Biochemist: The target is hydrogenase maturation protease: MKEENNFNIFIIGIGNENRKDDAIGIKVISVLEKMALSGVQLIKIQDDITDLLNLWANARLVILIDAVISDNPPGTIIRIDANDLSSFKSIKTTSTHSLSIINLIQLAKILGTLPEKLIFYGIEIKNKDLGFGIDEKVEKSIKKLVSQILLEINQISYSSLKPKGWLFVSHMP

The starting nanobody, numbered sequentially rather than by an antibody scheme, is: QVQLVESGGGLVQAGGSLRLSCAASGSLEDALKLGWYRQAPGKQRELVAAIYVVGRTKYADSVKGRFTLSRDNAKNTVYLQMNSLKPEDTAVYYCNVFEEEDYWGQGTQVTVSS

The two are predicted to dock like this:
Amino acid sequence: MKEENNFNIFIIGIGNENRKDDAIGIKVISVLEKMALSGVQLIKIQDDITDLLNLWANARLVILIDAVISDNPPGTIIRIDANDLSSFKSIKTTSTHSLSIINLIQLAKILGTLPEKLIFYGIEIKNKDLGFGIDEKVEKSIKKLVSQILLEINQISYSSLKPKGWLFVSHMP
Amino acid sequence: QVQLVESGGGLVQAGGSLRLSCAASGSLEDALKLGWYRQAPGKQRELVAAIYVVGRTKYADSVKGRFTLSRDNAKNTVYLQMNSLKPEDTAVYYCNVFEEEDYWGQGTQVTVSS
């Protein structure tokens, strides 16, 4: 049985493995699972995002990873801090799933229940038709995104342990 | 694609030291994770020590304070300094590099006698 609040960092991949490029959020989680990370909870969500508000209510860091369709080339990585939600309106998507996430983030902000830090990572996709396989340009973004996620984790741990006037080592207790 | 060759294993008395080396056929600068795993007979392979691309390190609890992971990017080499060795450290030690997939060496035997 897992401890419920060991280290409240959640990395959540959202997508559908049966819809080509729309599997990208799930695939990023699969890569992270192979990395033997400590102090993080890795979650895959395909259909039901209604539990996100409960999940992140007391979290220090939530990273959401989802496919987006906008005017950017496939594989483009879009990073949005929850405090900059005005940037979400520039992301056009055909997925009701992404709109539901944006609405949940806005609701949590109004209710004052956002986690300490919430980052949305959108990966521009090309094809979400039924089937398997991810476009090469979209798949190449995985390594870059994983590196960015590791930076987010490292920085939140470092910030929380940093007293004023000190330089912290990158290692987390 | 990346080939890994471990060396430095052997037989050592409890309390002794060994230094494992892992030479890589290519650059290690872009690896997302690199380090060492070990597998004792009848047990699953376990992480011993890792360096992640952001510089963060992780050690198994059983080896903290005794083992030190380091790397030399110019030589494409990863090292594991193992001090204060115990019989329970006896295992095959595998070098690991992760980029888009895991790459493993063939393993080097470390045997710690009491």

Structural biologist: Every structure here is predicted, and each verdict on binding is computed from the modelled interface rather than measured.

Biochemist: What does the first trial, E99D in the binder's CDR3, do?

Structural biologist: By the model, it makes the nanobody far more likely to bind. E99 only grazes K143 on a target helix, whereas D99 rests against that lysine and forms a salt bridge, with some movement of the binder. The charge is unchanged, so the shorter side chain probably positions it better. This becomes the parent sequence.

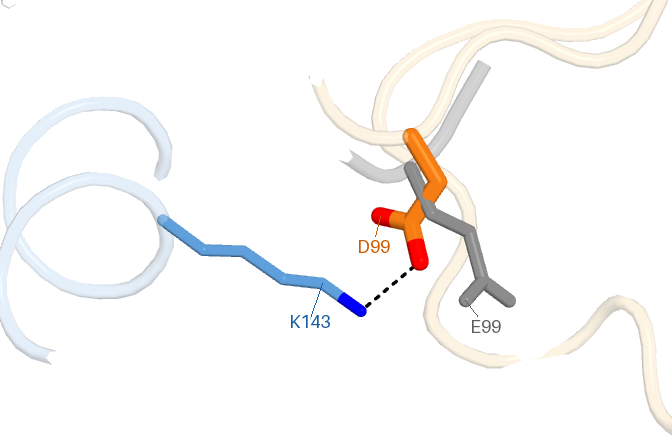
E99D beside target K143, with the old side chain gray, the new one orange and target residues blue. Throughout, dashed lines are the polar contacts of just the one model drawn; some don't hold up in repeat predictions, and the text doesn't count them.

Biochemist: What about G55D in CDR2?

Structural biologist: Predicted binding becomes less likely, so the parent stays. Neither residue makes consistent contact with the target. Nearby, binder Y52 gains target L167 while binder V54 loses target N154. The loop may prefer glycine's flexibility, but the contacts offer no clear explanation.

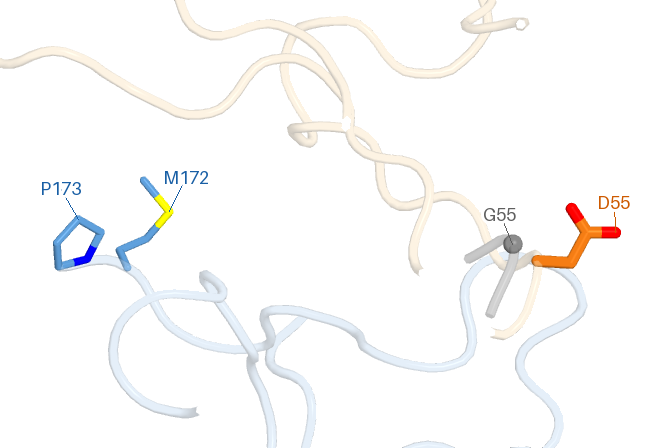
G55D with target M172 and P173.

Biochemist: And D99S, back in CDR3?

Structural biologist: That variant is less likely to bind, by the model, and is dropped. Neutral serine gives up the salt bridge and scarcely reaches target K143. Binder E100 pairs with the lysine instead, apparently without compensating, which again suggests that the charge's placement matters.

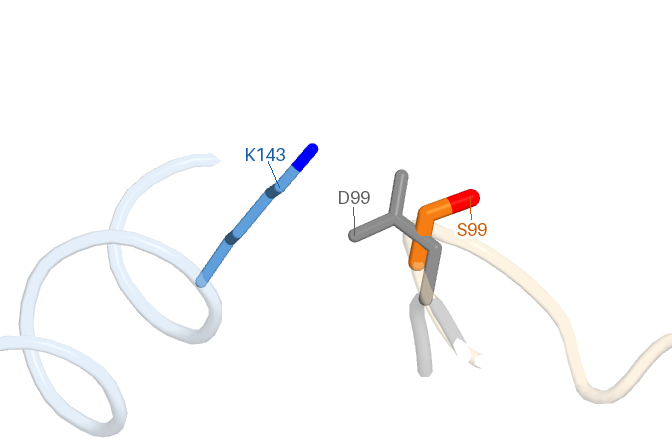
D99S with target K143.

Biochemist: How do K33A in CDR1, R56I in CDR2 and F98Y in CDR3 fare together?

Structural biologist: The model makes binding far less likely and cannot place the binder reliably, so the parent stands. There, binder K33 hydrogen-bonds to the backbone of target K34 and leans on M35, binder R56 hydrogen-bonds to target N154, and binder F98 covers target V31, K34 and M35. Alanine could not keep K33's bond, but this trial cannot separate the mutations.

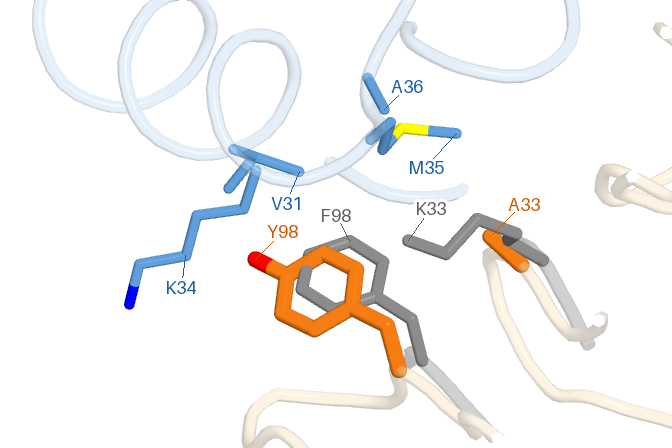
F98Y and K33A with target V31, K34, M35 and A36.

Biochemist: Next is L32I in CDR1, with K58R, F98A and D99A.

Structural biologist: These are far less likely to bind, by the model, and are not kept. No dependable complex emerges. In the parent, binder L32 bridges target helices at M35, K143 and V146, while binder K58 hydrogen-bonds to target S38 and the A36 backbone. The alanines remove an aromatic ring and the charge facing target K143, plausible costs, though none is isolated.

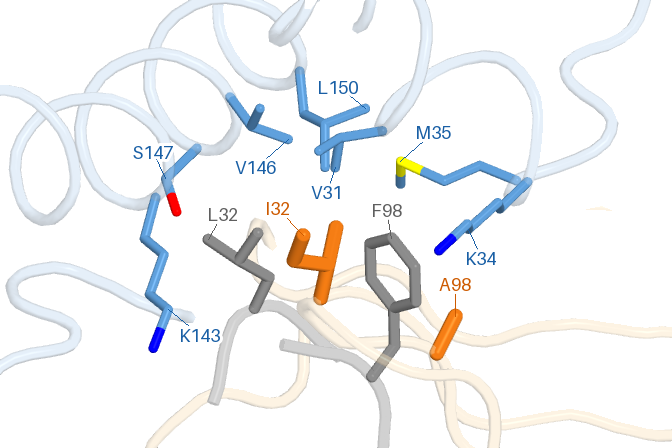
L32I and F98A with target V31, K34, M35, K143, V146, S147 and L150.

Biochemist: Suppose L32I comes with D30G and K58Y instead?

Structural biologist: The predicted chance of binding falls, and the parent remains. The nanobody docks differently. Binder D30's backbone hydrogen bond to target K143 gives way to a faint touch from glycine, and I32 trades target M35 for S147. Binder Y58 leaves the target's A36 to S38 loop to lie against N154 and Y158, hydrogen-bonding to the latter. The new contacts seem a poor exchange.

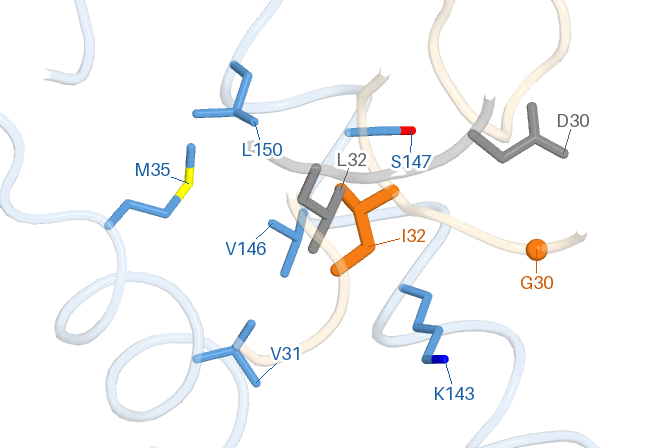
L32I and D30G with target V31, M35, K143, V146, S147 and L150.

Biochemist: What happens with Y52I and V54F in CDR2, plus F98P?

Structural biologist: Binding is far less likely in the model, with no trustworthy arrangement, so we keep the parent. Its Y52 hydrogen-bonds to the backbone of target M35 and A36 and lies against M35 and L37, while its V54 nestles against target L150, L151 and N154. Isoleucine lacks the hydroxyl, phenylalanine may crowd the helix, and proline removes a ring's broad face while constraining CDR3. Any could contribute.

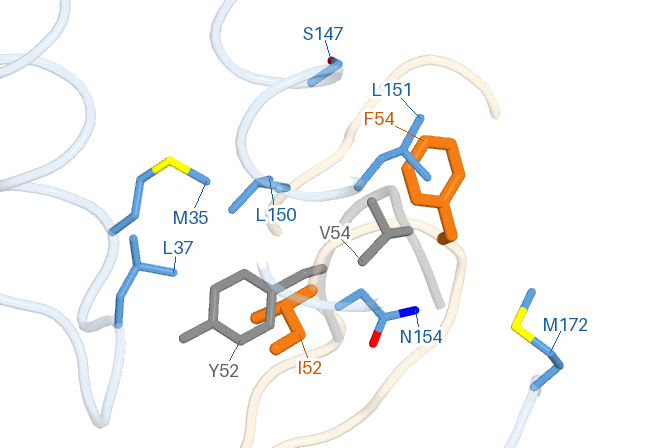
V54F and Y52I, overlaid on the parent's pose, with target M35, L37, S147, L150, L151, N154 and M172.

Biochemist: And the combination D30G, L32F and Y52D?

Structural biologist: It is far less likely to bind, by the model, and is set aside with its docking unresolved. Phenylalanine may be too bulky for binder L32's place between the helices, and D52 would put a charge beside hydrophobic target M35 and L37. D30G also alters a residue bonded to target K143, so the cause stays uncertain.

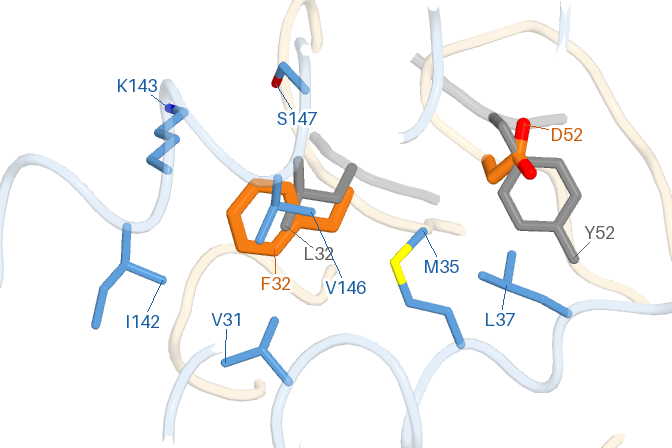
L32F and Y52D with target V31, M35, L37, I142, K143, V146 and S147.

Biochemist: How about R56I, K58Q and F98Y?

Structural biologist: The model finds this set more likely to bind, making it the new parent. Binder I56 exchanges arginine's hydrogen bond for packing against target L150 and N154. Binder Q58 hydrogen-bonds to the backbone of target A36 and S38 and rests along L37 and S38, a good match for a neutral amide. Y98 keeps phenylalanine's partners.

As the binder resettles, its D102 gains a salt bridge to target K34 and its V54 trades N154 for S147. Binder L32 loses M35, and D99 keeps its salt bridge with less packing. R56I and F98Y also accompany K33A in the fourth trial, which casts suspicion on K33A, although position 58 differs too.

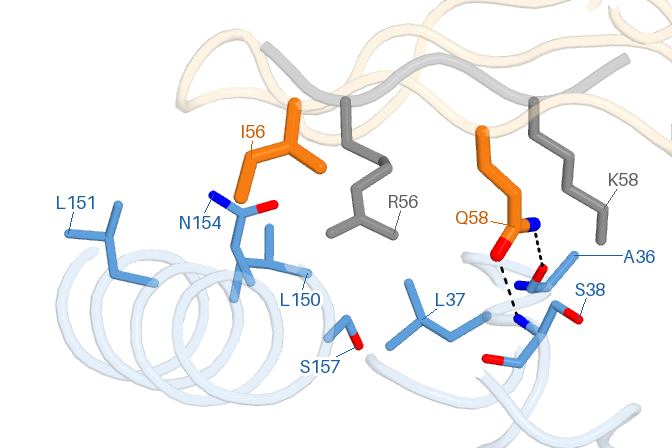
K58Q and R56I with target A36, L37, S38, L150, L151, N154 and S157.

Biochemist: What follows from I56T, Y98H and D102H?

Structural biologist: A design far less likely to bind, by the model, and too uncertainly placed to read contacts from. The parent stays. Threonine and histidine offer less hydrophobic surface than binder I56 and Y98, and D102H removes the negative partner of target K34. The losses may add up.

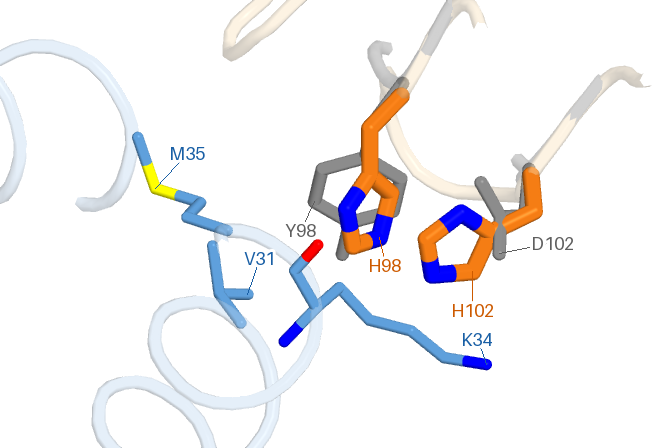
Y98H and D102H, overlaid on the parent's pose, with target V31, K34 and M35.

Biochemist: Then V53I, I56S and T57I in CDR2, with E101G in CDR3?

Structural biologist: Binding becomes more likely in the prediction, and all four pass into the parent. Binder I53 sits against target S147, as valine does. S56 gives up isoleucine's packing and only brushes target N154, W166 and L167. I57 lightly meets target G165, W166 and L167, where threonine has no lasting contact, and position 101 has none before or after. Binder L32 regains target M35, while V54 loses S147. These small changes do not clearly explain the gain.

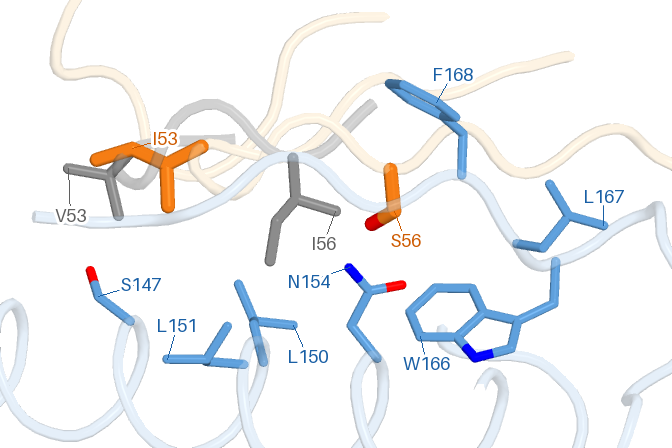
I56S and V53I with target S147, L150, L151, N154, W166, L167 and F168.

Biochemist: What does Y98T do alone?

Structural biologist: It leaves the nanobody less likely to bind, by the model, so tyrosine stays. Threonine keeps target K34 but loses V31 and M35. Binder D102's salt bridge and Q58's contact with target L37 also go. Binder Y52 and E100 gain hydrogen bonds to target A36 and K34, and D99 packs against K143, but these seem not to replace a ring spanning the hydrophobic patch.

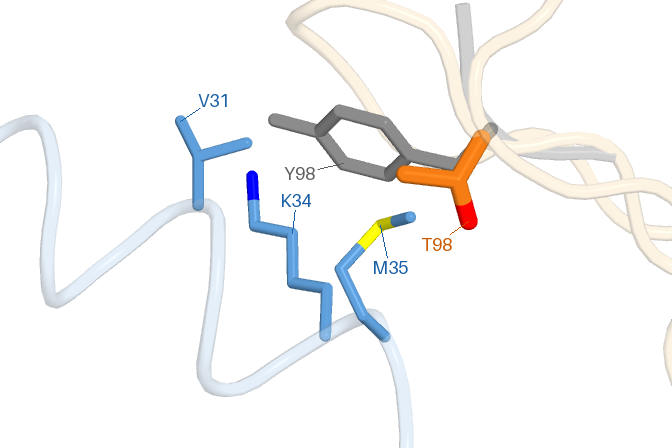
Y98T with target V31, K34 and M35.

Biochemist: And I57L?

Structural biologist: It is about as likely to bind, by the model, and the parent is unchanged. Where isoleucine only skims the target, L57 lies against target L167 and forms a backbone-to-backbone hydrogen bond with it. Binder Y59 reaches L167 too. Extra contacts here evidently need not improve the prediction.

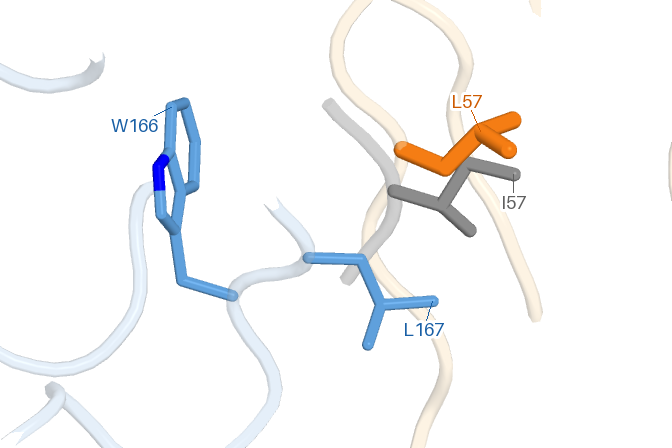
I57L with target W166 and L167.

Biochemist: How do S56D, Y59K and D99P turn out?

Structural biologist: Far less likely to bind, by the model, which finds no convincing complex, so they are discarded. Binder S56 and Y59 make only glancing contacts in the parent, and both become charged. D99P removes the salt bridge to target K143 and restricts the backbone. That fits the D99S result, though the other mutations may share the cost.

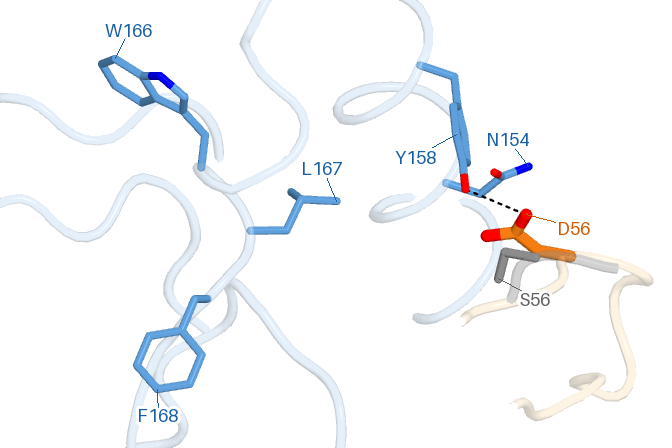
S56D with target N154, Y158, W166, L167 and F168.

Biochemist: And I53V, G55P, Y98K and D99N?

Structural biologist: Predicted binding is far less likely, the placement is unreliable, and the parent holds. I53V restores an earlier residue facing target S147, while G55P stiffens CDR2. Y98K puts a positive charge near target K34, and D99N neutralizes the partner of target K143. The CDR3 pair looks costly, but that is inference.

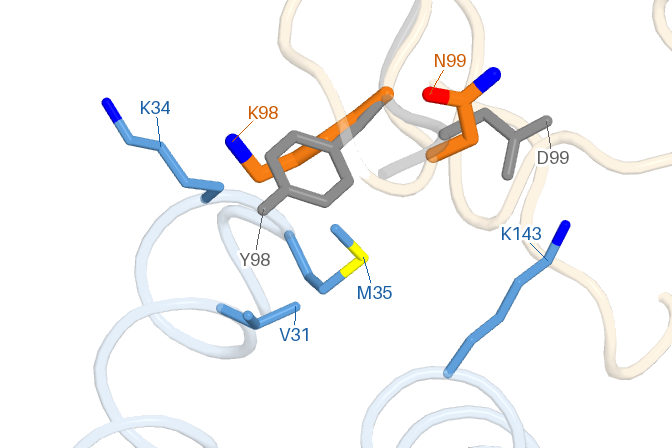
Y98K and D99N, overlaid on the parent's pose, with target V31, K34, M35 and K143.

Biochemist: Which design is best overall?

Structural biologist: The parent from the eleventh trial, carrying V53I, R56S, T57I, K58Q, F98Y, E99D and E101G. By the model, it has a confident interface and is far more likely to bind than the start: QVQLVESGGGLVQAGGSLRLSCAASGSLEDALKLGWYRQAPGKQRELVAAIYIVGSIQYADSVKGRFTLSRDNAKNTVYLQMNSLKPEDTAVYYCNVYDEGDYWGQGTQVTVSS

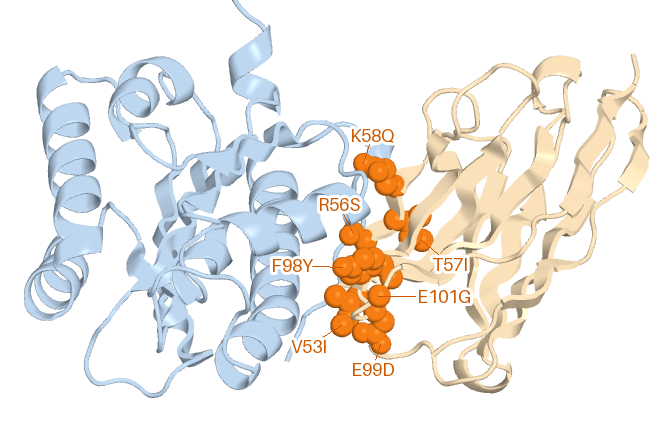
The final complex, with the target pale blue, the binder pale orange and side chains that differ from the start as orange spheres.

Biochemist: So what does this target want from a binder?

Structural biologist: The predictions most clearly favor aspartate at binder position 99, facing target K143, and an aromatic ring at 98, covering target V31, K34 and M35. Both have support from single mutations.

The rest is supported less directly. On the binder, L32, I53 and V54 supply aliphatic packing against the helix running from target K143 to L151, with L32 also reaching M35. Binder K33, Y52 and Q58 donate hydrogen bonds to the target backbone between K34 and S38. Binder D30's backbone bonds to target K143, D102 pairs with target K34, and framework L47 rests against target A36. Position 57 takes isoleucine or leucine about equally.

The predictions disfavor shrinking the ring at 98, neutralizing 99 or lengthening it to glutamate, and putting aspartate in place of G55. Combinations that replace K33 or Y52, enlarge L32 or V54, or introduce proline into these loops also fare badly, though no single mutation in them can take the blame.